The target is a BolA/IbaG family protein from Betaproteobacteria, associated with iron-sulfur metabolism. The site spans a helix near its amino terminus, the following loop and strand, and residues near its carboxyl terminus. The binder is a nanobody of 114 residues. All structures and binding outcomes here are computed, not measured.

Target sequence: MTSNDIKQSIIEKLECEFVEILGEDGAHFEGTIVSSLFEGLNRVKQHQLVFNALGDKMKSDIHALSMKTYTPNEWDQLKT

Starting nanobody: QVQLVESGGGLVQVGGSLRLSCVVSGSDAFYNRIGWYRQAPGKRREMVADISYRGTANYAGSVKGRFTISRDNAKKTSYLQMNNVKPEDTGVYYCRLFGPNDYWGQGTQVTVSS

Computed backbone of the complex, before any changes:
Amino acid sequence: MTSNDIKQSIIEKLECEFVEILGEDGAHFEGTIVSSLFEGLNRVKQHQLVFNALGDKMKSDIHALSMKTYTPNEWDQLKT
Amino acid sequence: QVQLVESGGGLVQVGGSLRLSCVVSGSDAFYNRIGWYRQAPGKRREMVADISYRGTANYAGSVKGRFTISRDNAKKTSYLQMNNVKPEDTGVYYCRLFGPNDYWGQGTQVTVSS
């Protein structure tokens, strides 16, 4: 299980501006996910969208995924 | 190292067509959204179109119906098909790969002549 496998699974199922997944030990990952689909959702709902995109098999292979979810506008404010 | 290289720019007559290409190398982030932006002299860079990995495209109102963005994920390439071009389409066209760090190409000049 690689960070790229997680990234690909999310991006193929969820419309995103981008996904960044870090964690090369194959079990503990940190993710940043930016999507306009998060607009109007609380943090719990945003994370649910990401987990739904991962699928059951992928979820069982990941021991920990710490994620930060942003709308595009929120992300633009943080970059500058 | 991520690199974006635009090509296909040049001189085109009003009402004509031109196809731009953007090749992305050295990045697994190619899965992210890709955008095309343009900048005319004395103006700010503006969004023209962007497209998600899944193929969902957005367009600026000024180009909708005339331009088509696409991507070939196997070739790590995005295309901008410009049809029925107008003088206001003149400018430098930049490719952007979305991510925590934005990556931009050096741009390709498009000049619409009457």

Numbering runs sequentially along each chain, not by an antibody scheme, and residues belong to the binder unless marked as the target's. Each trial modifies the parent sequence, meaning the best design so far.

Trial 1 combines p.Ser52Ala, p.Tyr53Asp and p.Gly99Ala. In the CDR2 loop, Ser52 hydrogen-bonds to target Glu15 and Tyr53 rests on target Ile11 and Glu12; in CDR3, Gly99 grazes target Phe18 and Trp75. Relative to the parent sequence, the variant is predicted to be a far poorer binder. No reliable binding position emerges. Losing a hydroxyl and bringing a carboxylate to an acidic surface may both hurt.

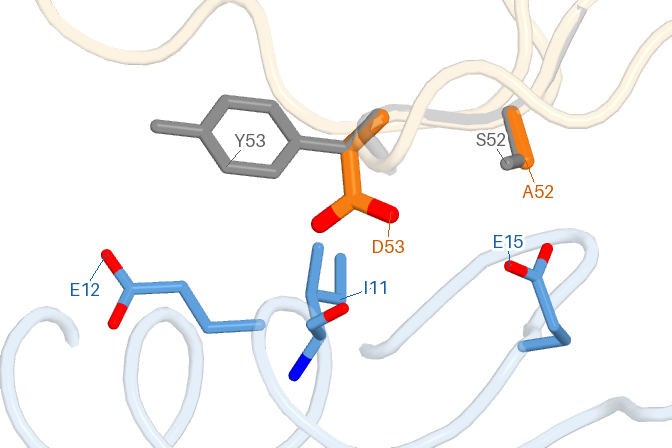
Substitutions p.Tyr53Asp and p.Ser52Ala are laid onto the parent pose, with old side chains gray, new ones orange, and target Ile11, Glu12 and Glu15 blue. Dashes in these pictures mark polar contacts in a single prediction; the text goes by what most predictions agree on, which may be fewer bonds.

Trial 2 pairs p.Asp28Glu with p.Tyr53Phe. Asp28, in CDR1, lies against target Asn4, while Tyr53 covers target Ile11 and Glu12. The computed effect is strongly unfavorable for binding. The nanobody cannot be placed with confidence, and the old contacts do not explain why such conservative changes cost so much.

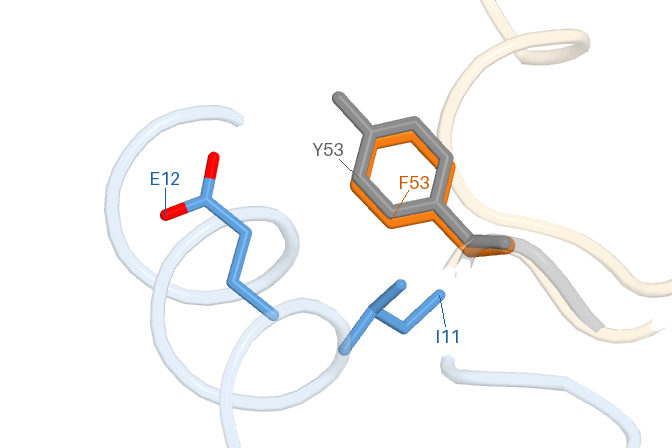
Substitution p.Tyr53Phe is overlaid on the parent pose beside target Ile11 and Glu12.

Trial 3 makes p.Tyr53Phe, p.Arg54Gln and p.Pro100Arg. Beside Tyr53 on the target helix, Arg54 hydrogen-bonds to the backbone of target Glu12, touches target Lys13 and forms a salt bridge with target Glu15. Pro100, in CDR3, meets target Phe18 and Glu20. With these substitutions, the binder is predicted to grip the target better, and it becomes the parent sequence.

Phe53 keeps the ring's packing, Gln54 hydrogen-bonds to the backbone of target Ile11 and Glu12, and Asp28 gains a backbone hydrogen bond to target Lys7. Arg100 forms a salt bridge with target Glu20, hydrogen-bonds to target Thr32 and lies against target Trp75. This long cation plausibly helps, though its contribution is not isolated. Since Phe53 is tolerated here, suspicion in trial 2 shifts toward Glu28.

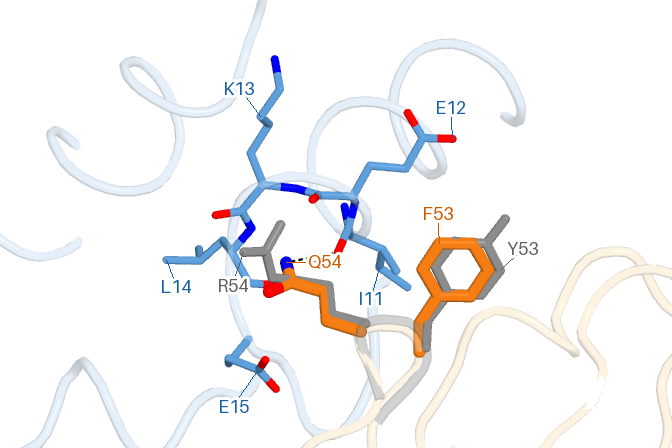
Substitutions p.Arg54Gln and p.Tyr53Phe appear with target Ile11 through Glu15.

Trial 4 introduces p.Tyr31Ile and p.Gln54Leu. Tyr31, in CDR1, now contacts target Lys7 and Ile11, and Gln54 bonds to the target helix backbone. The result is a better predicted binder than the parent sequence, and both substitutions carry forward. Ile31 keeps the same neighbors, and Leu54 still lies against target Glu12 and Glu15, although the glutamine's hydrogen bonds and that of Asp28 disappear. Aliphatic side chains may suit this patch because even glutamate and lysine offer nonpolar carbon stems.

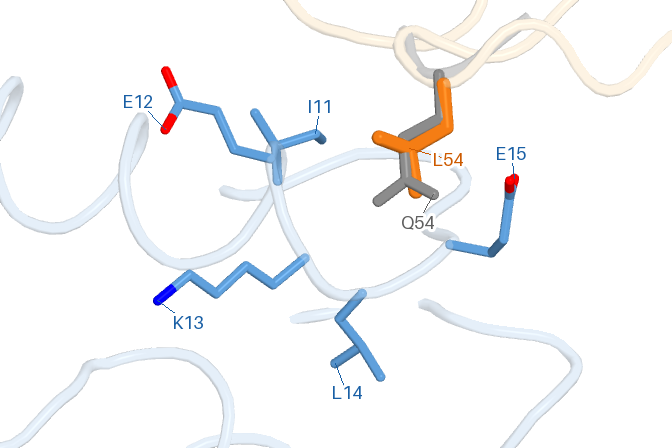
Substitution p.Gln54Leu appears with target Ile11 through Glu15.

Trial 5 combines p.Ala29Phe, p.Ser52Arg and p.Leu54Tyr. Ala29 has no lasting target contact, Ser52 bonds to target Glu15, and Leu54 touches target Glu12 and Glu15. The predicted effect on binding is strongly unfavorable. No dependable pose results; every replacement is larger, so crowding is a possible cause.

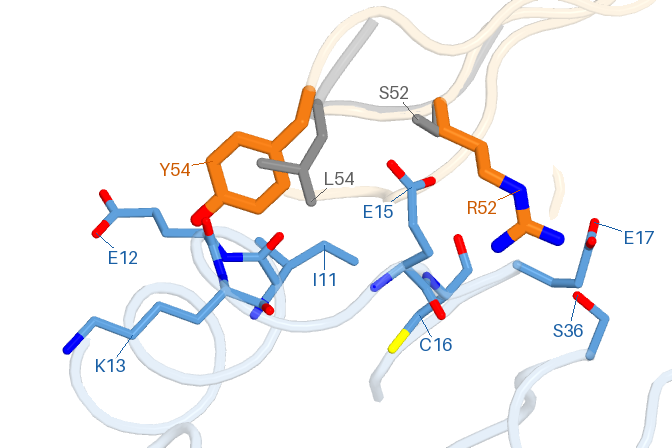
Substitutions p.Leu54Tyr and p.Ser52Arg are laid onto the parent pose near target Glu12, Glu15 and Glu17.

Trial 6 makes p.Arg33His and p.Arg100Glu. Arg33, in CDR1, forms salt bridges with target Glu15 and Glu17 and pairs backbone to backbone with the latter. Arg100 bridges to target Glu20. This binder is expected to grip the target far worse. Its placement is uncertain, probably because positive charge is withdrawn from an acidic strand and negative charge is added.

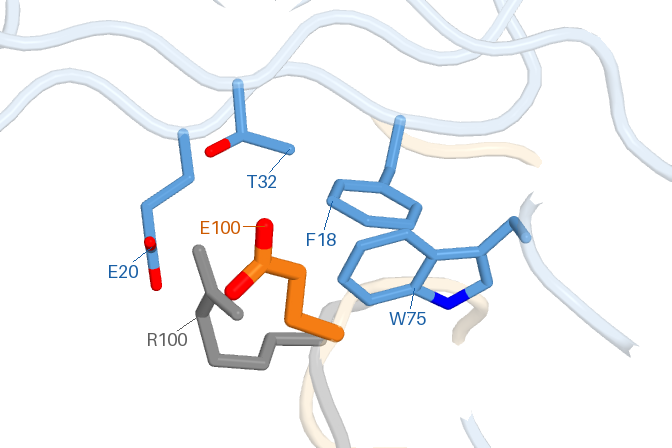
Substitution p.Arg100Glu is overlaid on the parent pose with target Phe18, Glu20, Thr32 and Trp75.

Trial 7 brings p.Leu54Trp, p.Gly99Ser and p.Arg100Lys. Leu54 rests on target Glu12 and Glu15, Gly99 brushes target Phe18, Trp75 and Lys79, and Arg100 engages target Glu20, Thr32 and Trp75. Against the parent sequence, this is a far poorer predicted binder. Its contacts cannot be assigned reliably. Charge is conserved, which suggests that size or hydrogen-bonding geometry also matters.

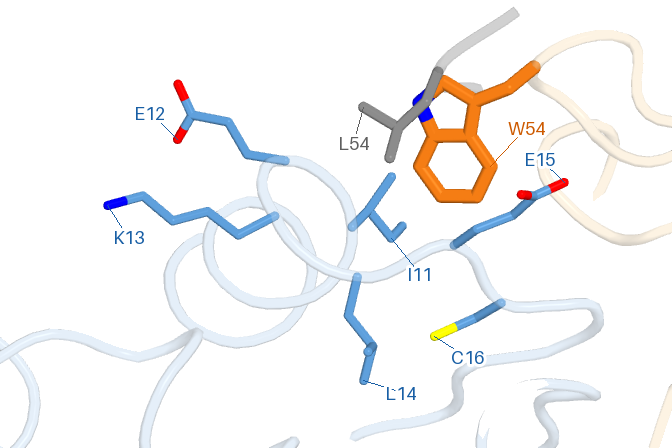
Substitution p.Leu54Trp appears with target Ile11 through Cys16.

Trial 8 pairs p.Asp28Ile with p.Arg96Lys. Asp28 only skims target Asn4 and Lys7, and Arg96, in CDR3, sits near the like charge of target Lys79. The modelled effect is unfavorable for binding. Neither new residue keeps a steady target contact, and the loss has no clear explanation at the interface.

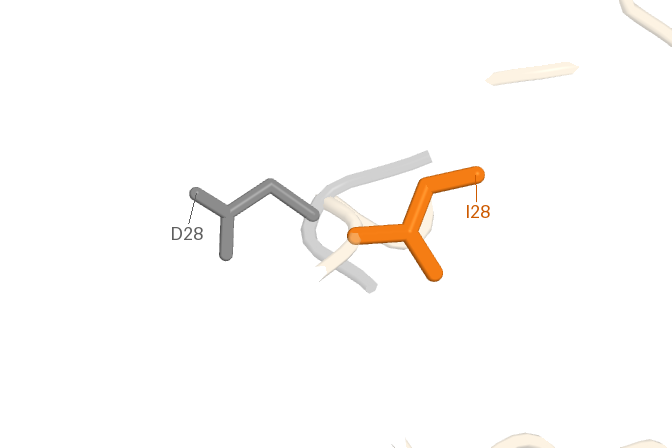
Substitution p.Asp28Ile is shown with the parent laid onto the new pose and no target residue in range.

Trial 9 makes p.Arg33Tyr and p.Ser52Glu. Both original residues engage target Glu15, and Arg33 also holds target Glu17. With this pair, the predicted grip is far worse. The complex has no well-defined arrangement, plausibly because a cation is removed and a carboxylate now faces the target's glutamates.

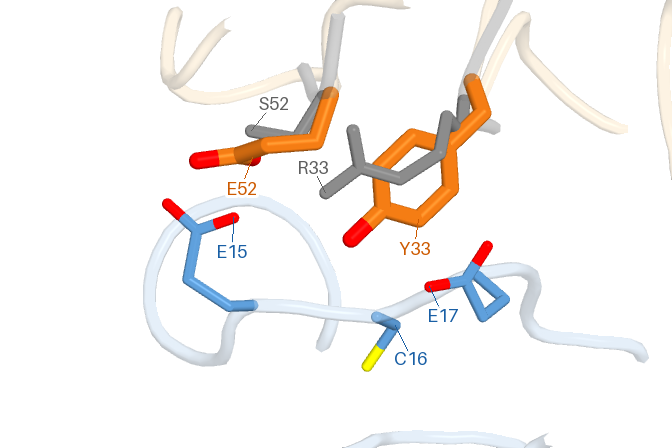
Substitutions p.Arg33Tyr and p.Ser52Glu are laid onto the parent pose beside target Glu15, Cys16 and Glu17.

Trial 10 combines p.Leu54Tyr and p.Arg100Lys, changing the leucine against target Glu12 and Glu15 and the arginine against target Glu20, Thr32 and Trp75. The variant is computed to be a much poorer binder than the parent sequence. No trustworthy pose is found. As in trial 7, an aromatic residue at 54 accompanies Lys100, so their effects cannot be separated.

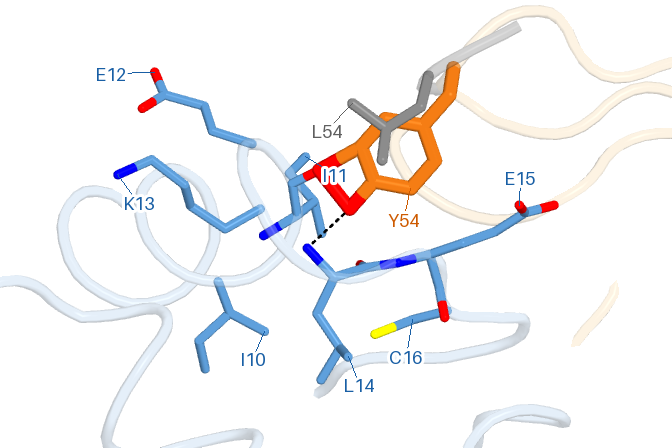
Substitution p.Leu54Tyr appears with target Ile10 through Cys16.

Trial 11 introduces p.Asn32His, p.Phe53Thr and p.Arg100Phe. Asn32, in CDR1, touches target Phe18 and hydrogen-bonds to the backbone of target Val19. Phe53 covers target Ile11 and Glu12, and Arg100 pairs with target Glu20. The expected effect on binding is strongly unfavorable. The binding position is unresolved, perhaps because helix packing and polar contacts to the strand are disturbed together.

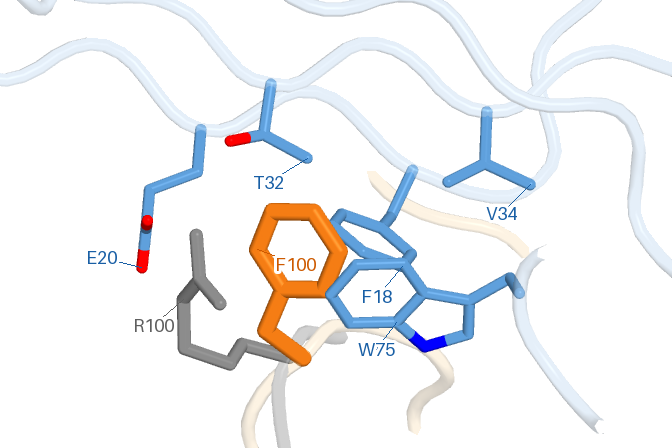
Substitution p.Arg100Phe is overlaid on the parent pose near target Phe18, Glu20, Thr32 and Trp75.

Trial 12 makes p.Phe53Tyr and p.Leu54Phe, where the existing residues together cover target Ile11, Glu12 and Glu15. This binder is predicted to grip the target far worse. Yet Tyr53 retains its packing, and Phe54 spreads across target Ile11 through Glu15. These contacts do not explain the loss, but it fits the other variants with a ring at 54. Broader contact need not mean better fit.

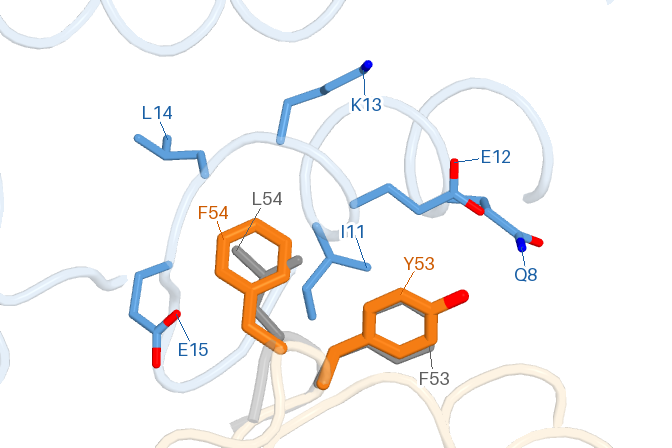
Substitutions p.Leu54Phe and p.Phe53Tyr appear with target Gln8 and Ile11 through Glu15.

Trial 13 changes CDR3 with p.Phe98Trp and p.Arg100Tyr. Phe98 leans on target Glu17, and Arg100 reaches target Glu20, Thr32 and Trp75. Relative to the parent sequence, the pair makes a far poorer predicted binder. No convincing pose remains. Tyrosine cannot replace the salt bridge, and tryptophan may be too bulky.

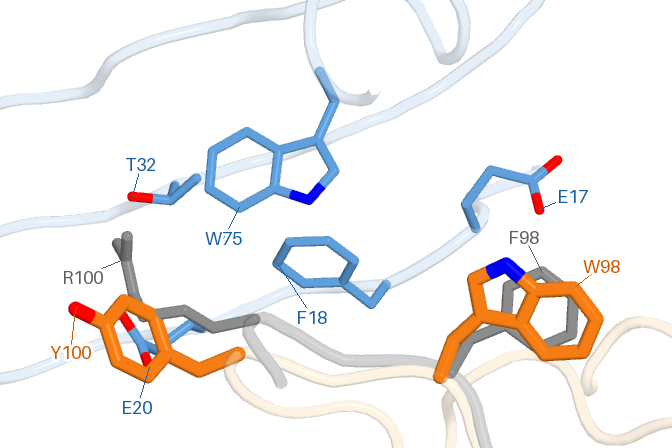
Substitutions p.Arg100Tyr and p.Phe98Trp are laid onto the parent pose near target Glu17, Glu20 and Trp75.

Trial 14 combines p.Asp28Tyr, p.Ile31Ala and p.Leu54Ala. Asp28 lightly touches target Asn4 and Lys7, Ile31 meets target Lys7 and Ile11, and Leu54 meets target Glu12 and Glu15. The computed effect is strongly unfavorable for binding. The new contacts are uncertain; the alanines may be too short to maintain packing, though Tyr28 could also contribute.

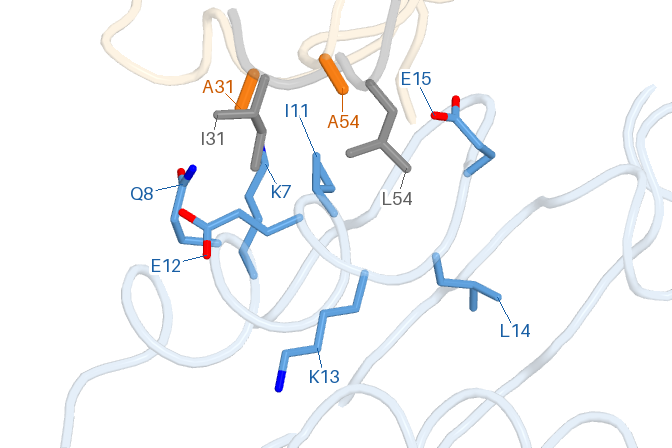
Substitutions p.Ile31Ala and p.Leu54Ala appear with target Lys7, Gln8 and Ile11 through Glu15.

Trial 15 pairs p.Ser52Asp with p.Arg96Tyr. Ser52 donates a hydrogen bond to target Glu15, and Arg96 lies near target Lys79. With these substitutions, the modelled grip is far worse. The nanobody has no settled position. Aspartate would likely repel target Glu15, although the change at 96 may share responsibility.

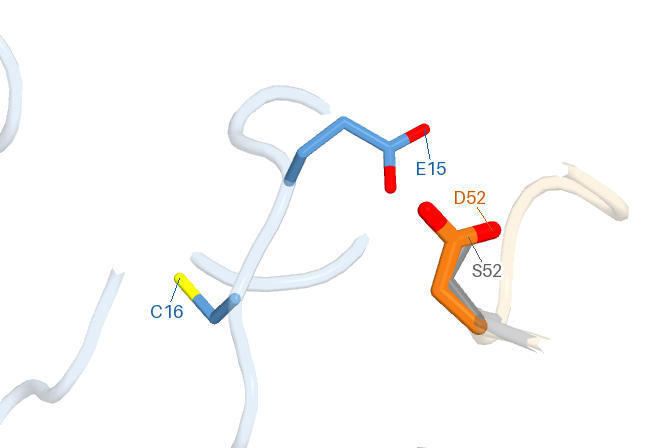
Substitution p.Ser52Asp is overlaid on the parent pose beside target Glu15 and Cys16.

Trial 16 applies p.Arg33Lys and p.Phe53Tyr to the parent sequence, still that of trial 4. Arg33 bridges target Glu15 and Glu17, and Phe53 rests on target Ile11 and Glu12. The variant is predicted to be a better binder and becomes the parent sequence.

Lys33 keeps the salt bridge and backbone pairing with target Glu17 but gives up target Glu15. Tyr53 preserves the packing and adds a hydrogen bond to target Gln8. Either change could supply the gain. The salt bridge to target Glu15 appears dispensable, and Phe54 now looks the likelier problem in trial 12.

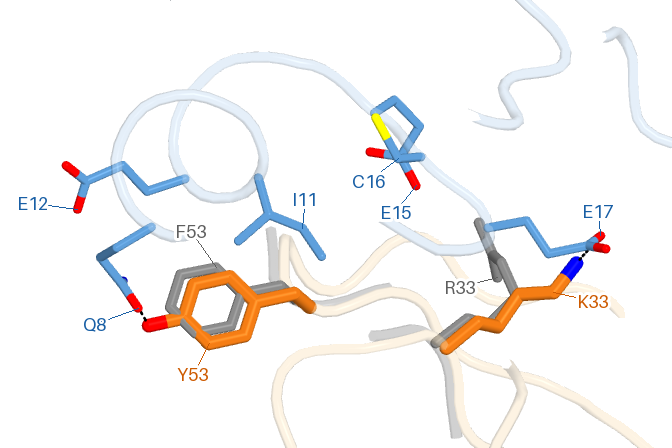
Substitutions p.Arg33Lys and p.Phe53Tyr appear with target Gln8, Ile11, Glu12, Glu15 and Glu17.

Trial 17 makes p.Tyr53Asp and p.Arg100Gly. Tyr53 contacts target Gln8, Ile11 and Glu12, while Arg100 contacts target Glu20, Thr32 and Trp75. The predicted effect on binding is strongly unfavorable. No reliable complex emerges, plausibly because aspartate brings negative charge toward target Glu12 and glycine offers no side chain at all.

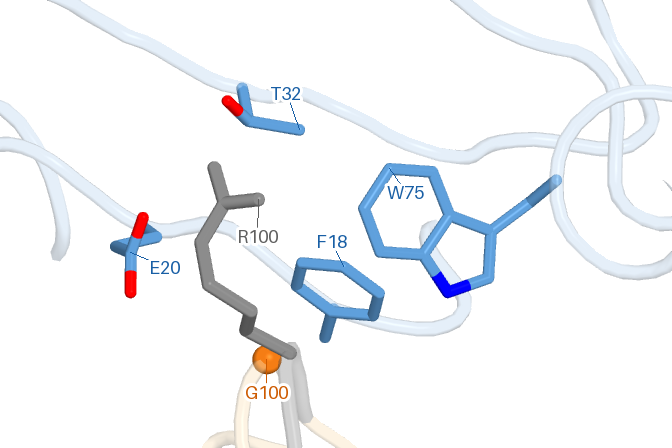
Substitution p.Arg100Gly is laid onto the parent pose with target Phe18, Glu20, Thr32 and Trp75.

Trial 18 introduces p.Ala29Ser and p.Ile34Met, at CDR1 positions without persistent target contact. With them, the binder is expected to grip the target better, and both are kept. Neither new residue contacts the target steadily either. An effect on loop shape or internal packing is possible, but remains conjecture.

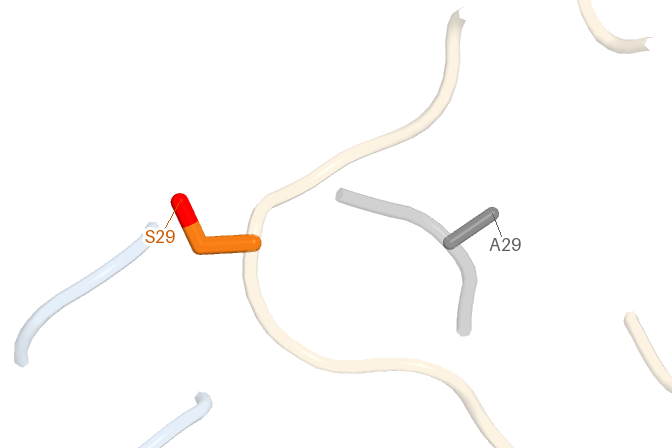
Substitution p.Ala29Ser is shown with the parent laid onto the new pose and no target residue nearby.

Trial 19 combines p.Ser52Leu, p.Phe98Tyr and p.Gly99Ser. Ser52 bonds to target Glu15, Phe98 lies on target Glu17, and Gly99 grazes target Phe18, Trp75 and Lys79. The variant is a poorer predicted binder than the parent sequence, which is retained.

Leu52 lies against target Glu15 and Glu17, while Tyr98 adds packing with target Phe18 and Trp75 and a hydrogen bond to target Asp76. Ser99 and Leu54 gain backbone hydrogen bonds to target Lys79 and Glu15, respectively. However, the Ser52 hydrogen bond and the Lys33 salt bridge vanish, as does the packing of Tyr53 on target Glu12 and of Arg100 on target Glu20. These losses apparently outweigh the additions.

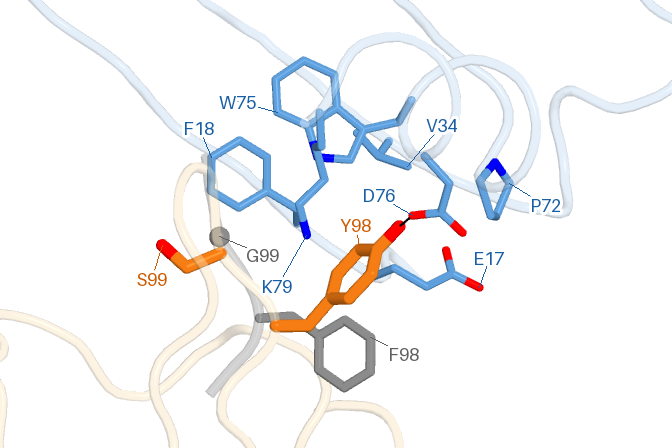
Substitutions p.Phe98Tyr and p.Gly99Ser appear with target Glu17, Phe18, Trp75, Asp76 and Lys79.

The best design overall comes from trial 18 and is predicted to bind far better than the start, with a confidently modelled interface. It carries p.Ala29Ser, p.Tyr31Ile, p.Arg33Lys, p.Ile34Met, p.Arg54Leu and p.Pro100Arg, with position 53 back at tyrosine.

Final nanobody: QVQLVESGGGLVQVGGSLRLSCVVSGSDSFINKMGWYRQAPGKRREMVADISYLGTANYAGSVKGRFTISRDNAKKTSYLQMNNVKPEDTGVYYCRLFGRNDYWGQGTQVTVSS

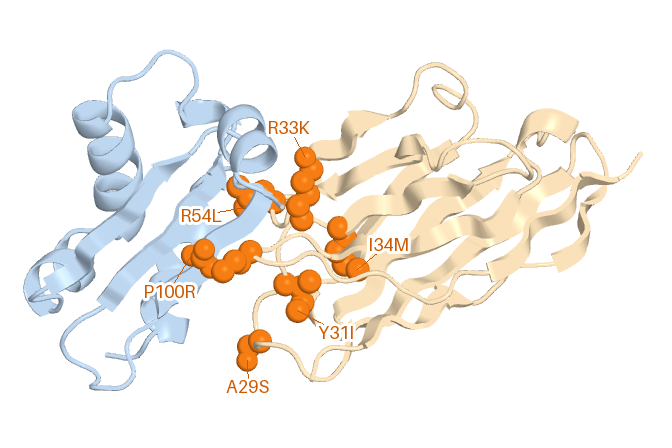
The final complex shows the target pale blue, the binder pale orange, and side chains that differ from the start as orange spheres.

For this target, the predictions favor cations facing the acidic strand: Lys33 at target Glu17, and Arg100 at target Glu20, where it also reaches target Thr32 and Trp75. They favor small hydroxyl donors, Ser52 and Thr56, beside target Glu15, an aromatic ring at 53 over target Ile11 and Glu12, and a medium-sized aliphatic residue such as leucine at 54. Supporting contacts in the final model join Phe30 to target Lys7 and Gln8, Asn32 to target Phe18 and the Val19 backbone, Phe98 to target Glu17, and Asp102 to target Lys79.

The predictions disfavor variants with acidic residues at 52, 53 or 100, rings at 54, loss of the cation at 33, or replacement of Ser52 or Arg100, even by lysine in the latter case. Because the substitutions come in groups, each preference is an inference, but together they favor preserving matched charges and hydrogen bonds over simply adding contact.